Engineer: The surface to be covered runs from a helix across several strands to a phenylalanine-bearing loop, mixing hydrophobic patches with charged groups. It belongs to a diphthamide synthase domain-containing protein from Taibaiella lutea, and the binder is a 91-residue helical minibinder.

Target sequence: MEKDTKSLVEAVEDAGIVAKIICVNDKYLGKEFLGTTVTRQLLKDLPANVDPCGENGEYHTLVIDAPFFKEKMHVLQGEIVYKKYPSEDGNWDSSFYYLDMILEE

Starting binder: MNDDLKALLITFYLFFNSFYGPPRKGSEKIEKAIIENVLDFLDREEEESGDDEYLKEIIEFLKRVLKKMEKNPNSEERKIFLSFIRRLLRQ

A model of the two together, with the target as the first chain:
Amino acid sequence: MEKDTKSLVEAVEDAGIVAKIICVNDKYLGKEFLGTTVTRQLLKDLPANVDPCGENGEYHTLVIDAPFFKEKMHVLQGEIVYKKYPSEDGNWDSSFYYLDMILEE
Amino acid sequence: MNDDLKALLITFYLFFNSFYGPPRKGSEKIEKAIIENVLDFLDREEEESGDDEYLKEIIEFLKRVLKKMEKNPNSEERKIFLSFIRRLLRQ
């Protein structure tokens, strides 16, 4: 039961879901992870201190395709943007790299 | 649980795990498109559920959660929902 998020990454791949990493917390992950797909390869590449599914805010995804989608979304990758968010009391910051995604119709 | 419902639950998990991240350029438009795909699928599954009351209850629950999270995406209930989805996927 303690390895459920590893199992979820495997289930994502096995279900045919295409989920792209579009945001990383630079405290945990470098920007090289942006645009990668959530697969078993991600499990091999992630640092040990990162939750396999990013449940602690280490990374965030965008699902761009799944078997139940009526139509496939056509999404293009845009620019990488760095954003810094100060803490409430200003003692330390949270910083993120984002990959802009563009919905093409 | 059928494969399409399982795929839907995984997609819900990934979406809500991402939904409360820092603001992203253009994400609202794409997230709305994802929500529309999910709701359309849930409506189709509900129409095709026949007499399966358990499936209907799951579908209704997912619709309520989705609508609640759309209105209040940073609610405390997000963690509870993610935990519930993980439990369903283990079945």
């Amino acid at each position: 039961m303690e390895k459920d998020t590893k199992s979820l990454v495997e289930a994502v791949e096995d279900a045919g879901i295409v989920a792209k990493i579009i945001c990383v917390n630079d405290k945990y992950l470098g920007k090289e992870f942006l645009g990668t797909t959530v697969t078993r390869q991600l499990l091999k590449d992630l640092p040990a201190n990162v939750d396999p599914c990013g449940e602690n805010g280490e990374y965030h995804t965008l699902v761009i395709d799944a078997p139940f989608f009526k139509e496939k979304m056509h999404v293009l990758q845009g620019e990488i943007v760095y954003k810094k968010y100060p803490s409430e009391d200003g003692n330390w910051d949270s910083s993120f790299y984002y990959l802009d995604m563009i919905l093409e119709e | 649980m059928n494969d399409d419902l399982k795929a839907l639950l995984i997609t819900f998990y990934l979406f809500f795990n991402s939904f409360y991240g820092p603001p992203r350029k253009g994400s609202e438009k794409i997230e709305k498109a994802i929500i529309e795909n999910v709701l359309d699928f849930l409506d189709r599954e509900e129409e095709e559920s026949g007499d399966d009351e358990y499936l209907k209850e799951i579908i209704e629950f997912l619709k309520r959660v989705l609508k609640k999270m759309e209105k209040n995406p940073n609610s405390e209930e997000r963690k509870i929902f993610l935990s519930f989805i993980r439990r369903l996927l283990r079945q």

How do they meet?

Analyst: All structures and binding effects here are computed, with a model scoring the interface, and none is measured. Binder helix 1 lies against target V12, E55, V63 and F68, and the following loop reaches target Y98. Helix 2 covers target L62, F68, F69 and M73, while helix 4 meets target D4, L8 and E55. Each trial is compared with the parent sequence, meaning the best design so far.

Engineer: What does L14E/R86N, in helices 1 and 4, do?

Analyst: Predicted affinity decreases. Binder L14 rests against target V12 and V63, while glutamate keeps only V12. Asparagine at 86 gives up arginine's salt bridge to target E55 and its contact with target L8. Either a charge among valines or the missing ion pair could be responsible.

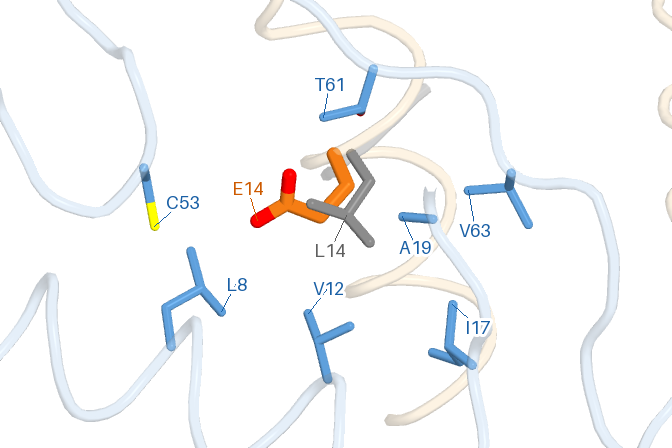
L14E near target V12 and V63, with the old side chain gray, the new one orange and target residues blue. The close-ups each come from a single predicted structure, whose polar contacts are dashed; the text goes by what most predictions agree on, which may be fewer bonds.

Engineer: And Y13R/F41L, in helices 1 and 2?

Analyst: Predicted affinity falls sharply. In the parent sequence, binder Y13 lies against target L8 and C53 and hydrogen-bonds to target E55, while binder F41 meets target F68. The variant has no reliable modelled placement, so its contacts are unknown. Losing either aromatic ring may matter.

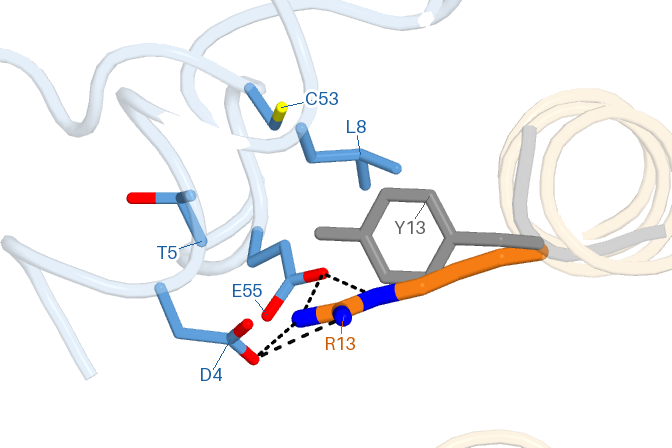
Y13R beside target L8, C53 and E55.

Engineer: How does T11H/L89W fare, in helices 1 and 4?

Analyst: It is inferior by the score. Binder T11 ordinarily touches target V63 and F68, and L89 touches target L8. Both replacements are bulkier and might crowd those sites, but the predicted complex is too uncertain to show it.

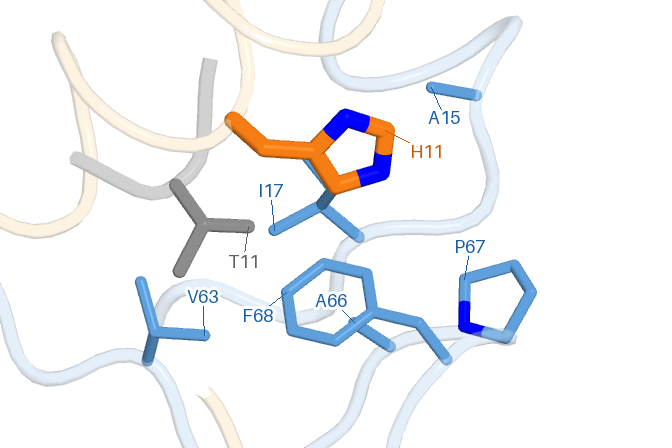
T11H with target I17, V63 and F68.

Engineer: What comes of L14E/P23L/K25R/N37K, spanning helix 1, the loop and helix 2?

Analyst: Predicted affinity falls. Binder E14 hydrogen-bonds to target T61 but again loses target V63. L23 trades a backbone bond to target Y98 for contact with target C23 and H60, R25 reaches target V81, and K37 bonds to the backbone of target E71 instead of K70. The recurring glutamate is a suspect, since burying charge is costly.

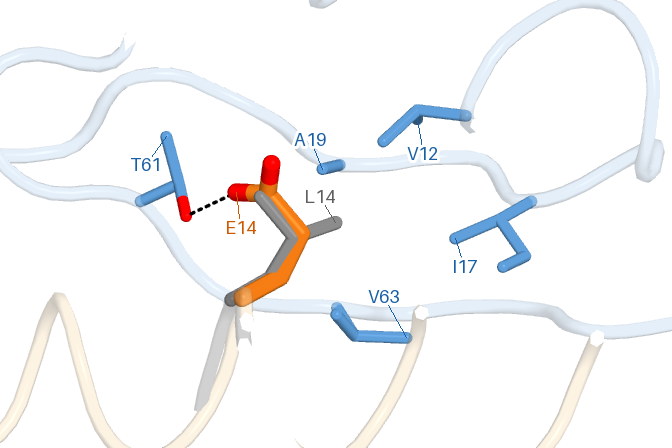
L14E among target V12, T61 and V63.

Engineer: What about P23V/A33R, in the loop and helix 2?

Analyst: Predicted affinity rises, and this becomes the parent sequence. Binder A33 hardly reaches target M73 and L103, whereas arginine lies along both and forms a salt bridge with target E105. Its long stem and charged tip seem suited to a hydrophobic patch bordered by an acid. Binder V23 loses the backbone hydrogen bond to target Y98; neither mutation's effect is isolated.

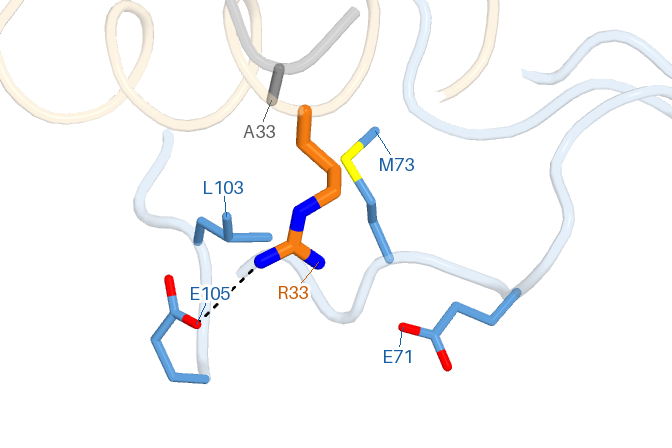
A33R with target M73, L103 and E105.

Engineer: And D4R/T11A, both in helix 1?

Analyst: Predicted affinity decreases. Alanine at 11 touches target I17 but gives up threonine's contacts with target V63 and F68, and binder position 4 goes from marginal contact to none that lasts. Together with the histidine trial, this suggests that position 11 prefers an intermediate size.

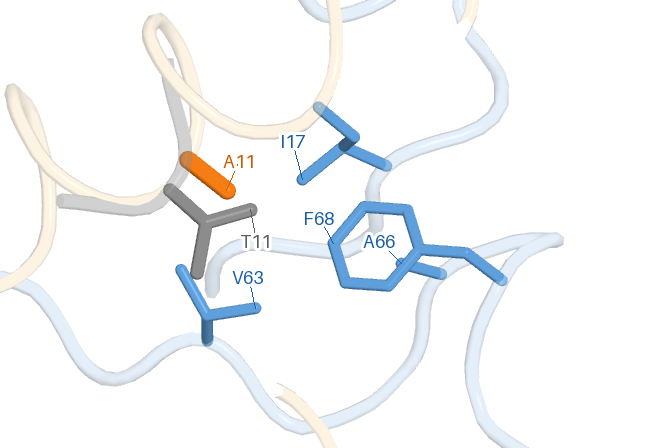
T11A near target I17, V63 and F68.

Engineer: What happens with G26Y/K29M, early in helix 2?

Analyst: Predicted affinity is about unchanged, so the parent sequence stays. Tyrosine finds target L62, while methionine forfeits lysine's salt bridge with target E105. Gain and loss may cancel.

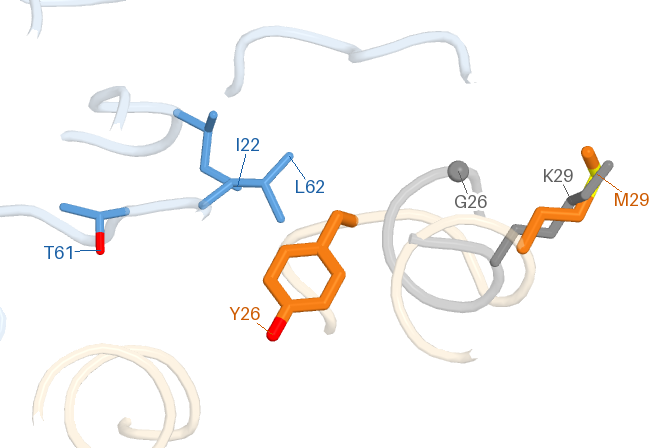
G26Y/K29M near target I22, T61 and L62, with the old binder overlaid on the new pose.

Engineer: And S18N/S27D, in helices 1 and 2?

Analyst: The variant is comparable by the score and is not kept. Asparagine retains serine's contact with target H60 and its bond to the target T61 backbone, losing the bond to that side chain, which may therefore be dispensable. Binder position 27 scarcely engages the target before or after.

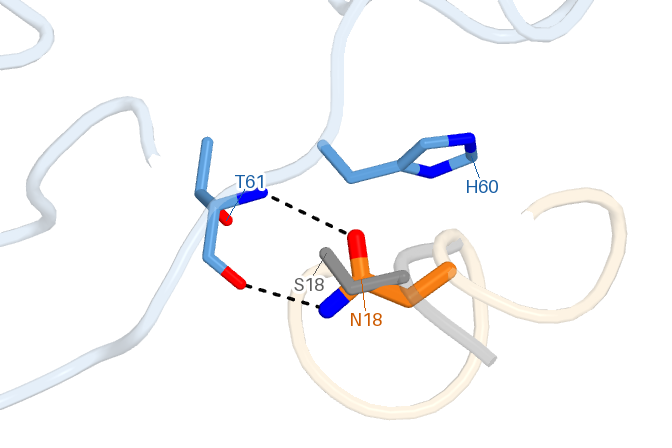
S18N beside target H60 and T61.

Engineer: How about N37E/R86K, in helices 2 and 4?

Analyst: Predicted affinity increases, and both mutations carry forward. Binder E37 keeps asparagine's contacts, adds packing against target K70 and hydrogen-bonds to the backbone of target E71. K86 preserves the salt bridge to target E55 and touches target L8. Elsewhere, binder R33 and R90 gain salt bridges to target E71 and D4, so the benefit may be spread across a polar network.

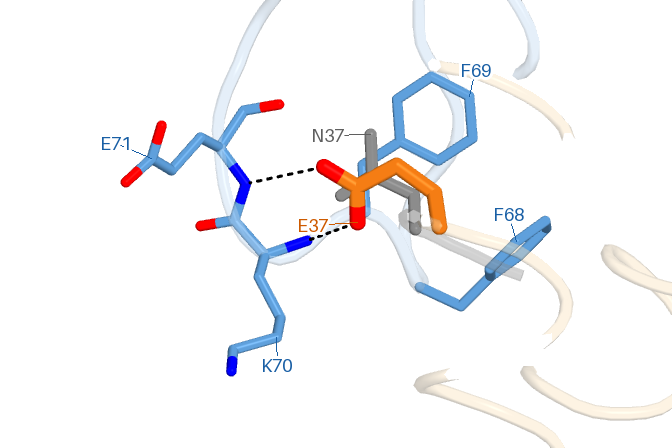
N37E with target F69, K70 and E71.

Engineer: What does A7K/V23I/K29Q/E31K do, across the first two helices and their loop?

Analyst: Predicted affinity falls. Binder K7 keeps target P67 and adds target A15, but binder I23, Q29 and K31 make no lasting contact. The salt bridges from binder K29 to target E105 and from binder R90 to target D4 disappear. K29M loses the former without an overall penalty, so it is an incomplete explanation.

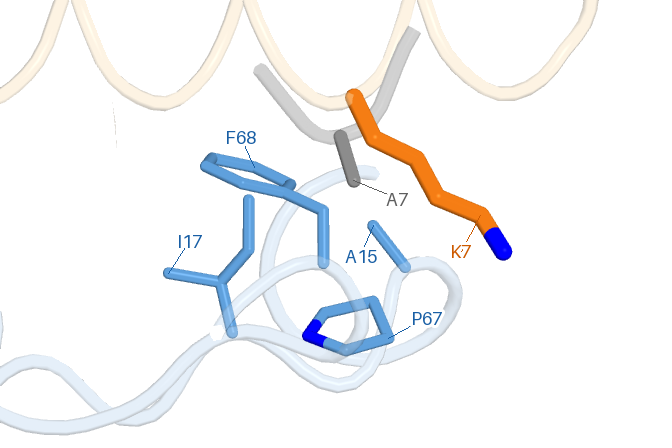
A7K near target A15 and P67.

Engineer: And D4F/D40S/R44Q/R90M, in helices 1, 2 and 4?

Analyst: That combination is inferior by the score. Binder F4 settles against target P67 and F68, and binder S40 hydrogen-bonds to target K70. However, Q44 loses arginine's bond to the target F68 backbone, and M90 exchanges a salt bridge with target D4 for contact with target E2 and L8. The polar losses may outweigh the added packing.

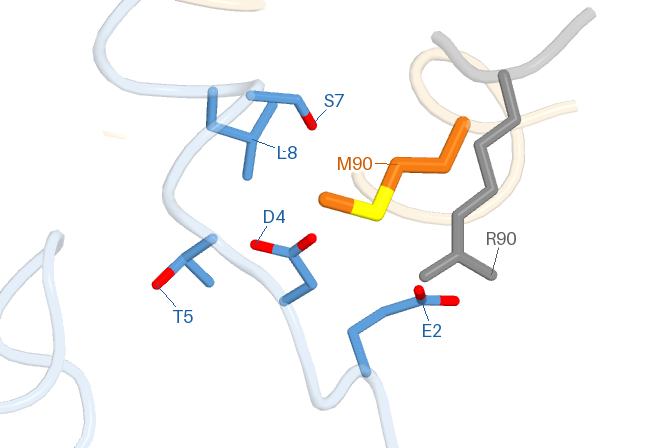
R90M with target E2, D4 and L8.

Engineer: What about N17L/Y20T, in helix 1 and the loop?

Analyst: Predicted affinity holds roughly steady, and neither is retained. Leucine cannot make asparagine's hydrogen bond to the target C53 backbone, but it nestles against target C53 and E55, perhaps compensating. Either residue at binder position 20 only grazes target H60.

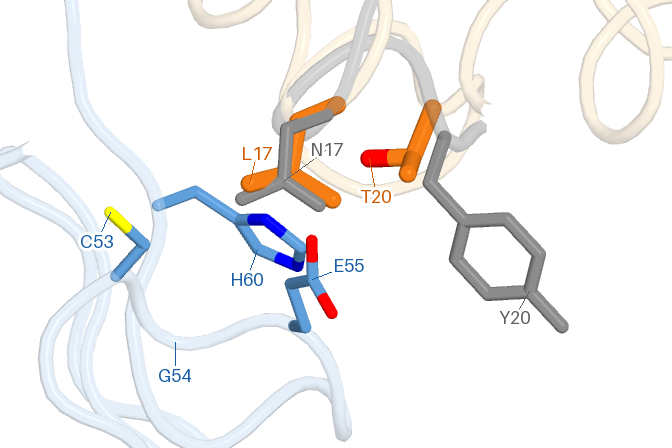
N17L/Y20T beside target C53, E55 and H60.

Engineer: How does P22W/R24P/I34F/E37Y fare, in the loop and helix 2?

Analyst: It is superior by the score and becomes the parent sequence. Where binder P22 meets target Y85, tryptophan spans target V81, K83 and Y98. P24 replaces a disengaged arginine and meets target Y98 and D100. F34 keeps target V63 and adds F69, while Y37 trades glutamate's hydrogen bonds for packing across target F69, K70, E71 and M73. The backbone at binder G26 and S27 also gains bonds to target D100 and M101. Broad rings and a stiffer loop plausibly improve the fit together.

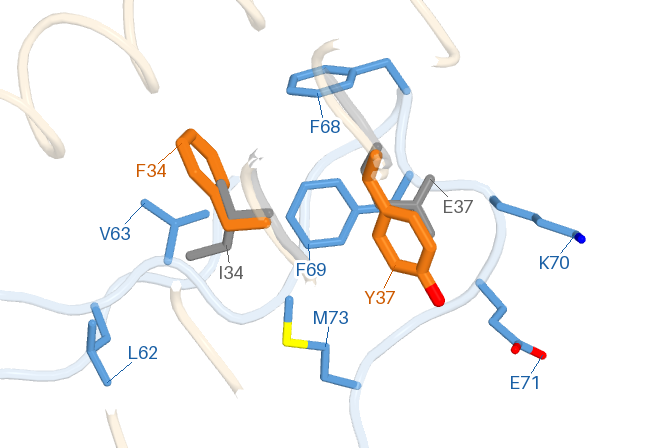
E37Y/I34F with target V63, F69, K70, E71 and M73.

Engineer: And D4K/F34L, in helices 1 and 2?

Analyst: Predicted affinity stays about level, leaving the parent sequence in place. Leucine touches target V63 and F69 just as phenylalanine does, suggesting that position 34 need not be aromatic. Binder K4 gains contact with target P67 and F68 without evident benefit.

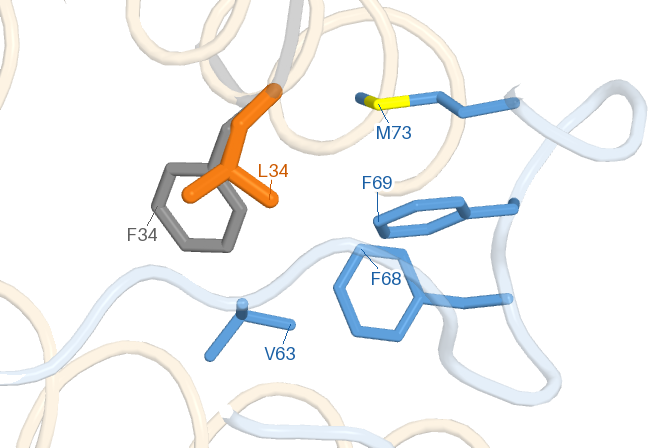
F34L near target V63 and F69.

Engineer: What follows from L14Y/S18K/G26S/V38T, in the same helices?

Analyst: Predicted affinity decreases. Binder Y14 keeps target V12 but swaps target V63 for target V38, and binder K18 loses the bond to the target T61 side chain. S26 adds a bond to target D100, and T38 still meets target F68. Every replacement of binder L14 loses target V63, which hints that leucine fits best, though other mutations always accompany the change.

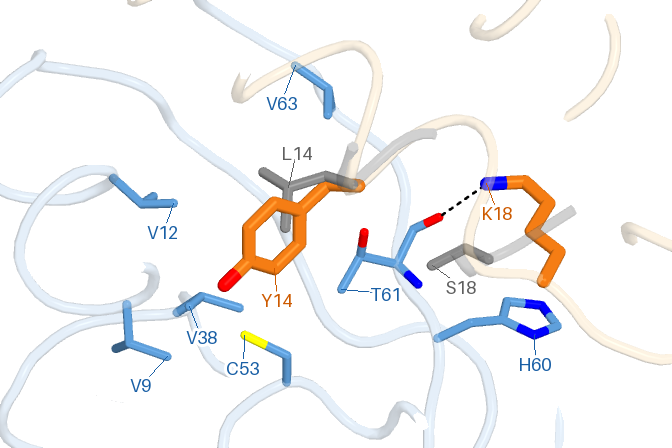
L14Y/S18K among target V12, V38, H60, T61 and V63.

Engineer: And D4H/A7L/Y13E/S27G, mostly in helix 1?

Analyst: Predicted affinity falls steeply. Of tyrosine's partners, binder E13 keeps only target L8, losing target C53 and E55, whose negative charge may repel it. G27 loses the backbone bond to target M101, and H4 makes no stable contact. L7 spreads over target A15, I17, P67 and F68 without rescuing the design.

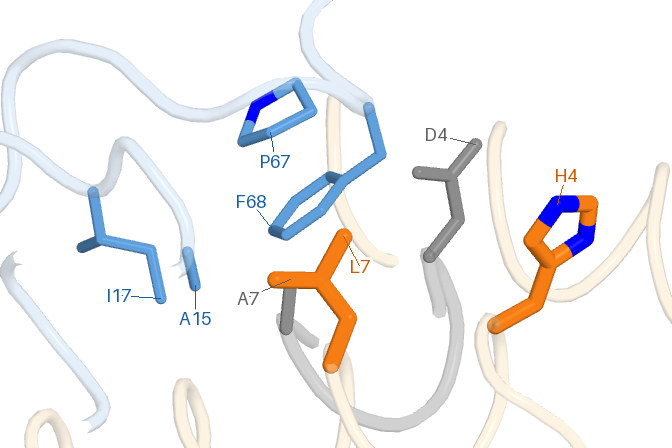
A7L/D4H with target A15, I17, P67 and F68.

Engineer: What does I10L/N17L do, within helix 1?

Analyst: Predicted affinity is essentially the same, so the parent sequence stands. Leucine at 10 covers target A11, V12 and I17 as isoleucine does, and binder L17 again substitutes packing for the hydrogen bond to target C53. Both sites appear to tolerate leucine.

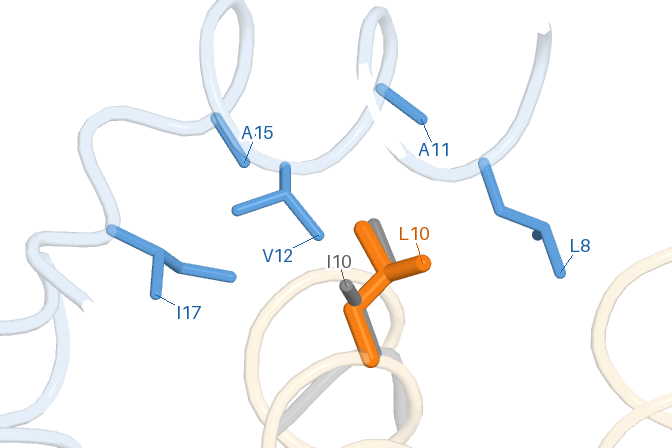
I10L beside target A11, V12 and I17.

Engineer: How about W22V/R33L/F34I/Y37M, in the loop and helix 2?

Analyst: It is far inferior by the score. Binder V22 loses target V81 and only brushes target K83 and Y98. L33 loses target L103 and the E105 salt bridge, I34 exchanges target V63 for M73, and M37 lets go of target K70 and E71. These smaller side chains probably cover too little surface, though their individual costs cannot be separated.

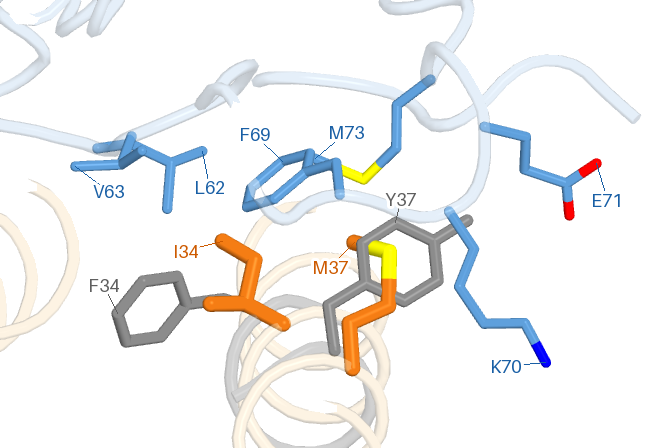
Y37M/F34I near target V63, F69, K70, E71 and M73.

Engineer: Which design is best overall?

Analyst: The one carrying P22W/P23V/R24P/A33R/I34F/N37Y/R86K relative to the start, with far higher predicted affinity.

Final binder: MNDDLKALLITFYLFFNSFYGWVPKGSEKIEKRFIEYVLDFLDREEEESGDDEYLKEIIEFLKRVLKKMEKNPNSEERKIFLSFIKRLLRQ

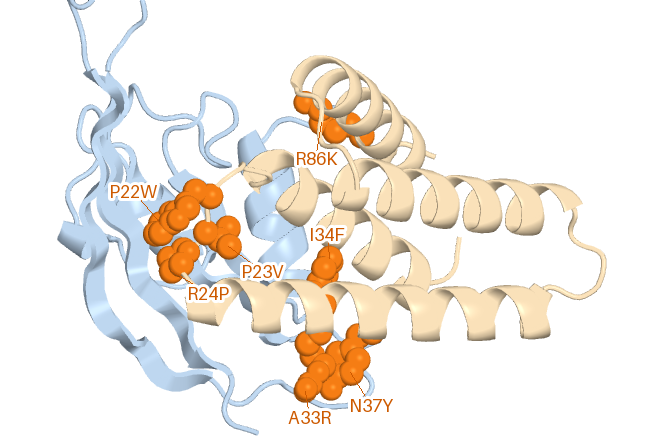
The final complex, with the target pale blue, the binder pale orange and side chains that differ from the start as orange spheres.

Engineer: So what does this target want from a binder?

Analyst: Because the mutations come in groups, preferences at single positions are inferences. In helix 1, the predictions favor aliphatic residues at 10 and 14 against target V12, threonine at 11 against target V63 and F68, and tyrosine at 13 bonding to target E55. In the loop, they favor W22 and P24 around target Y98. Helix 2 does best with arginine at 33 reaching target E105, phenylalanine or leucine at 34, and tyrosine at 37 over target F69 and M73, while binder V38 and F41 cover target F68. A positive residue at 86 pairs with target E55.

Binder positions 17 and 20 look tolerant, and extra packing from 4 or 7 brings no evident predicted gain. The predictions disfavor designs with charge at 13 or 14, alanine or histidine at 11, or smaller side chains at 22, 33, 34 and 37 together.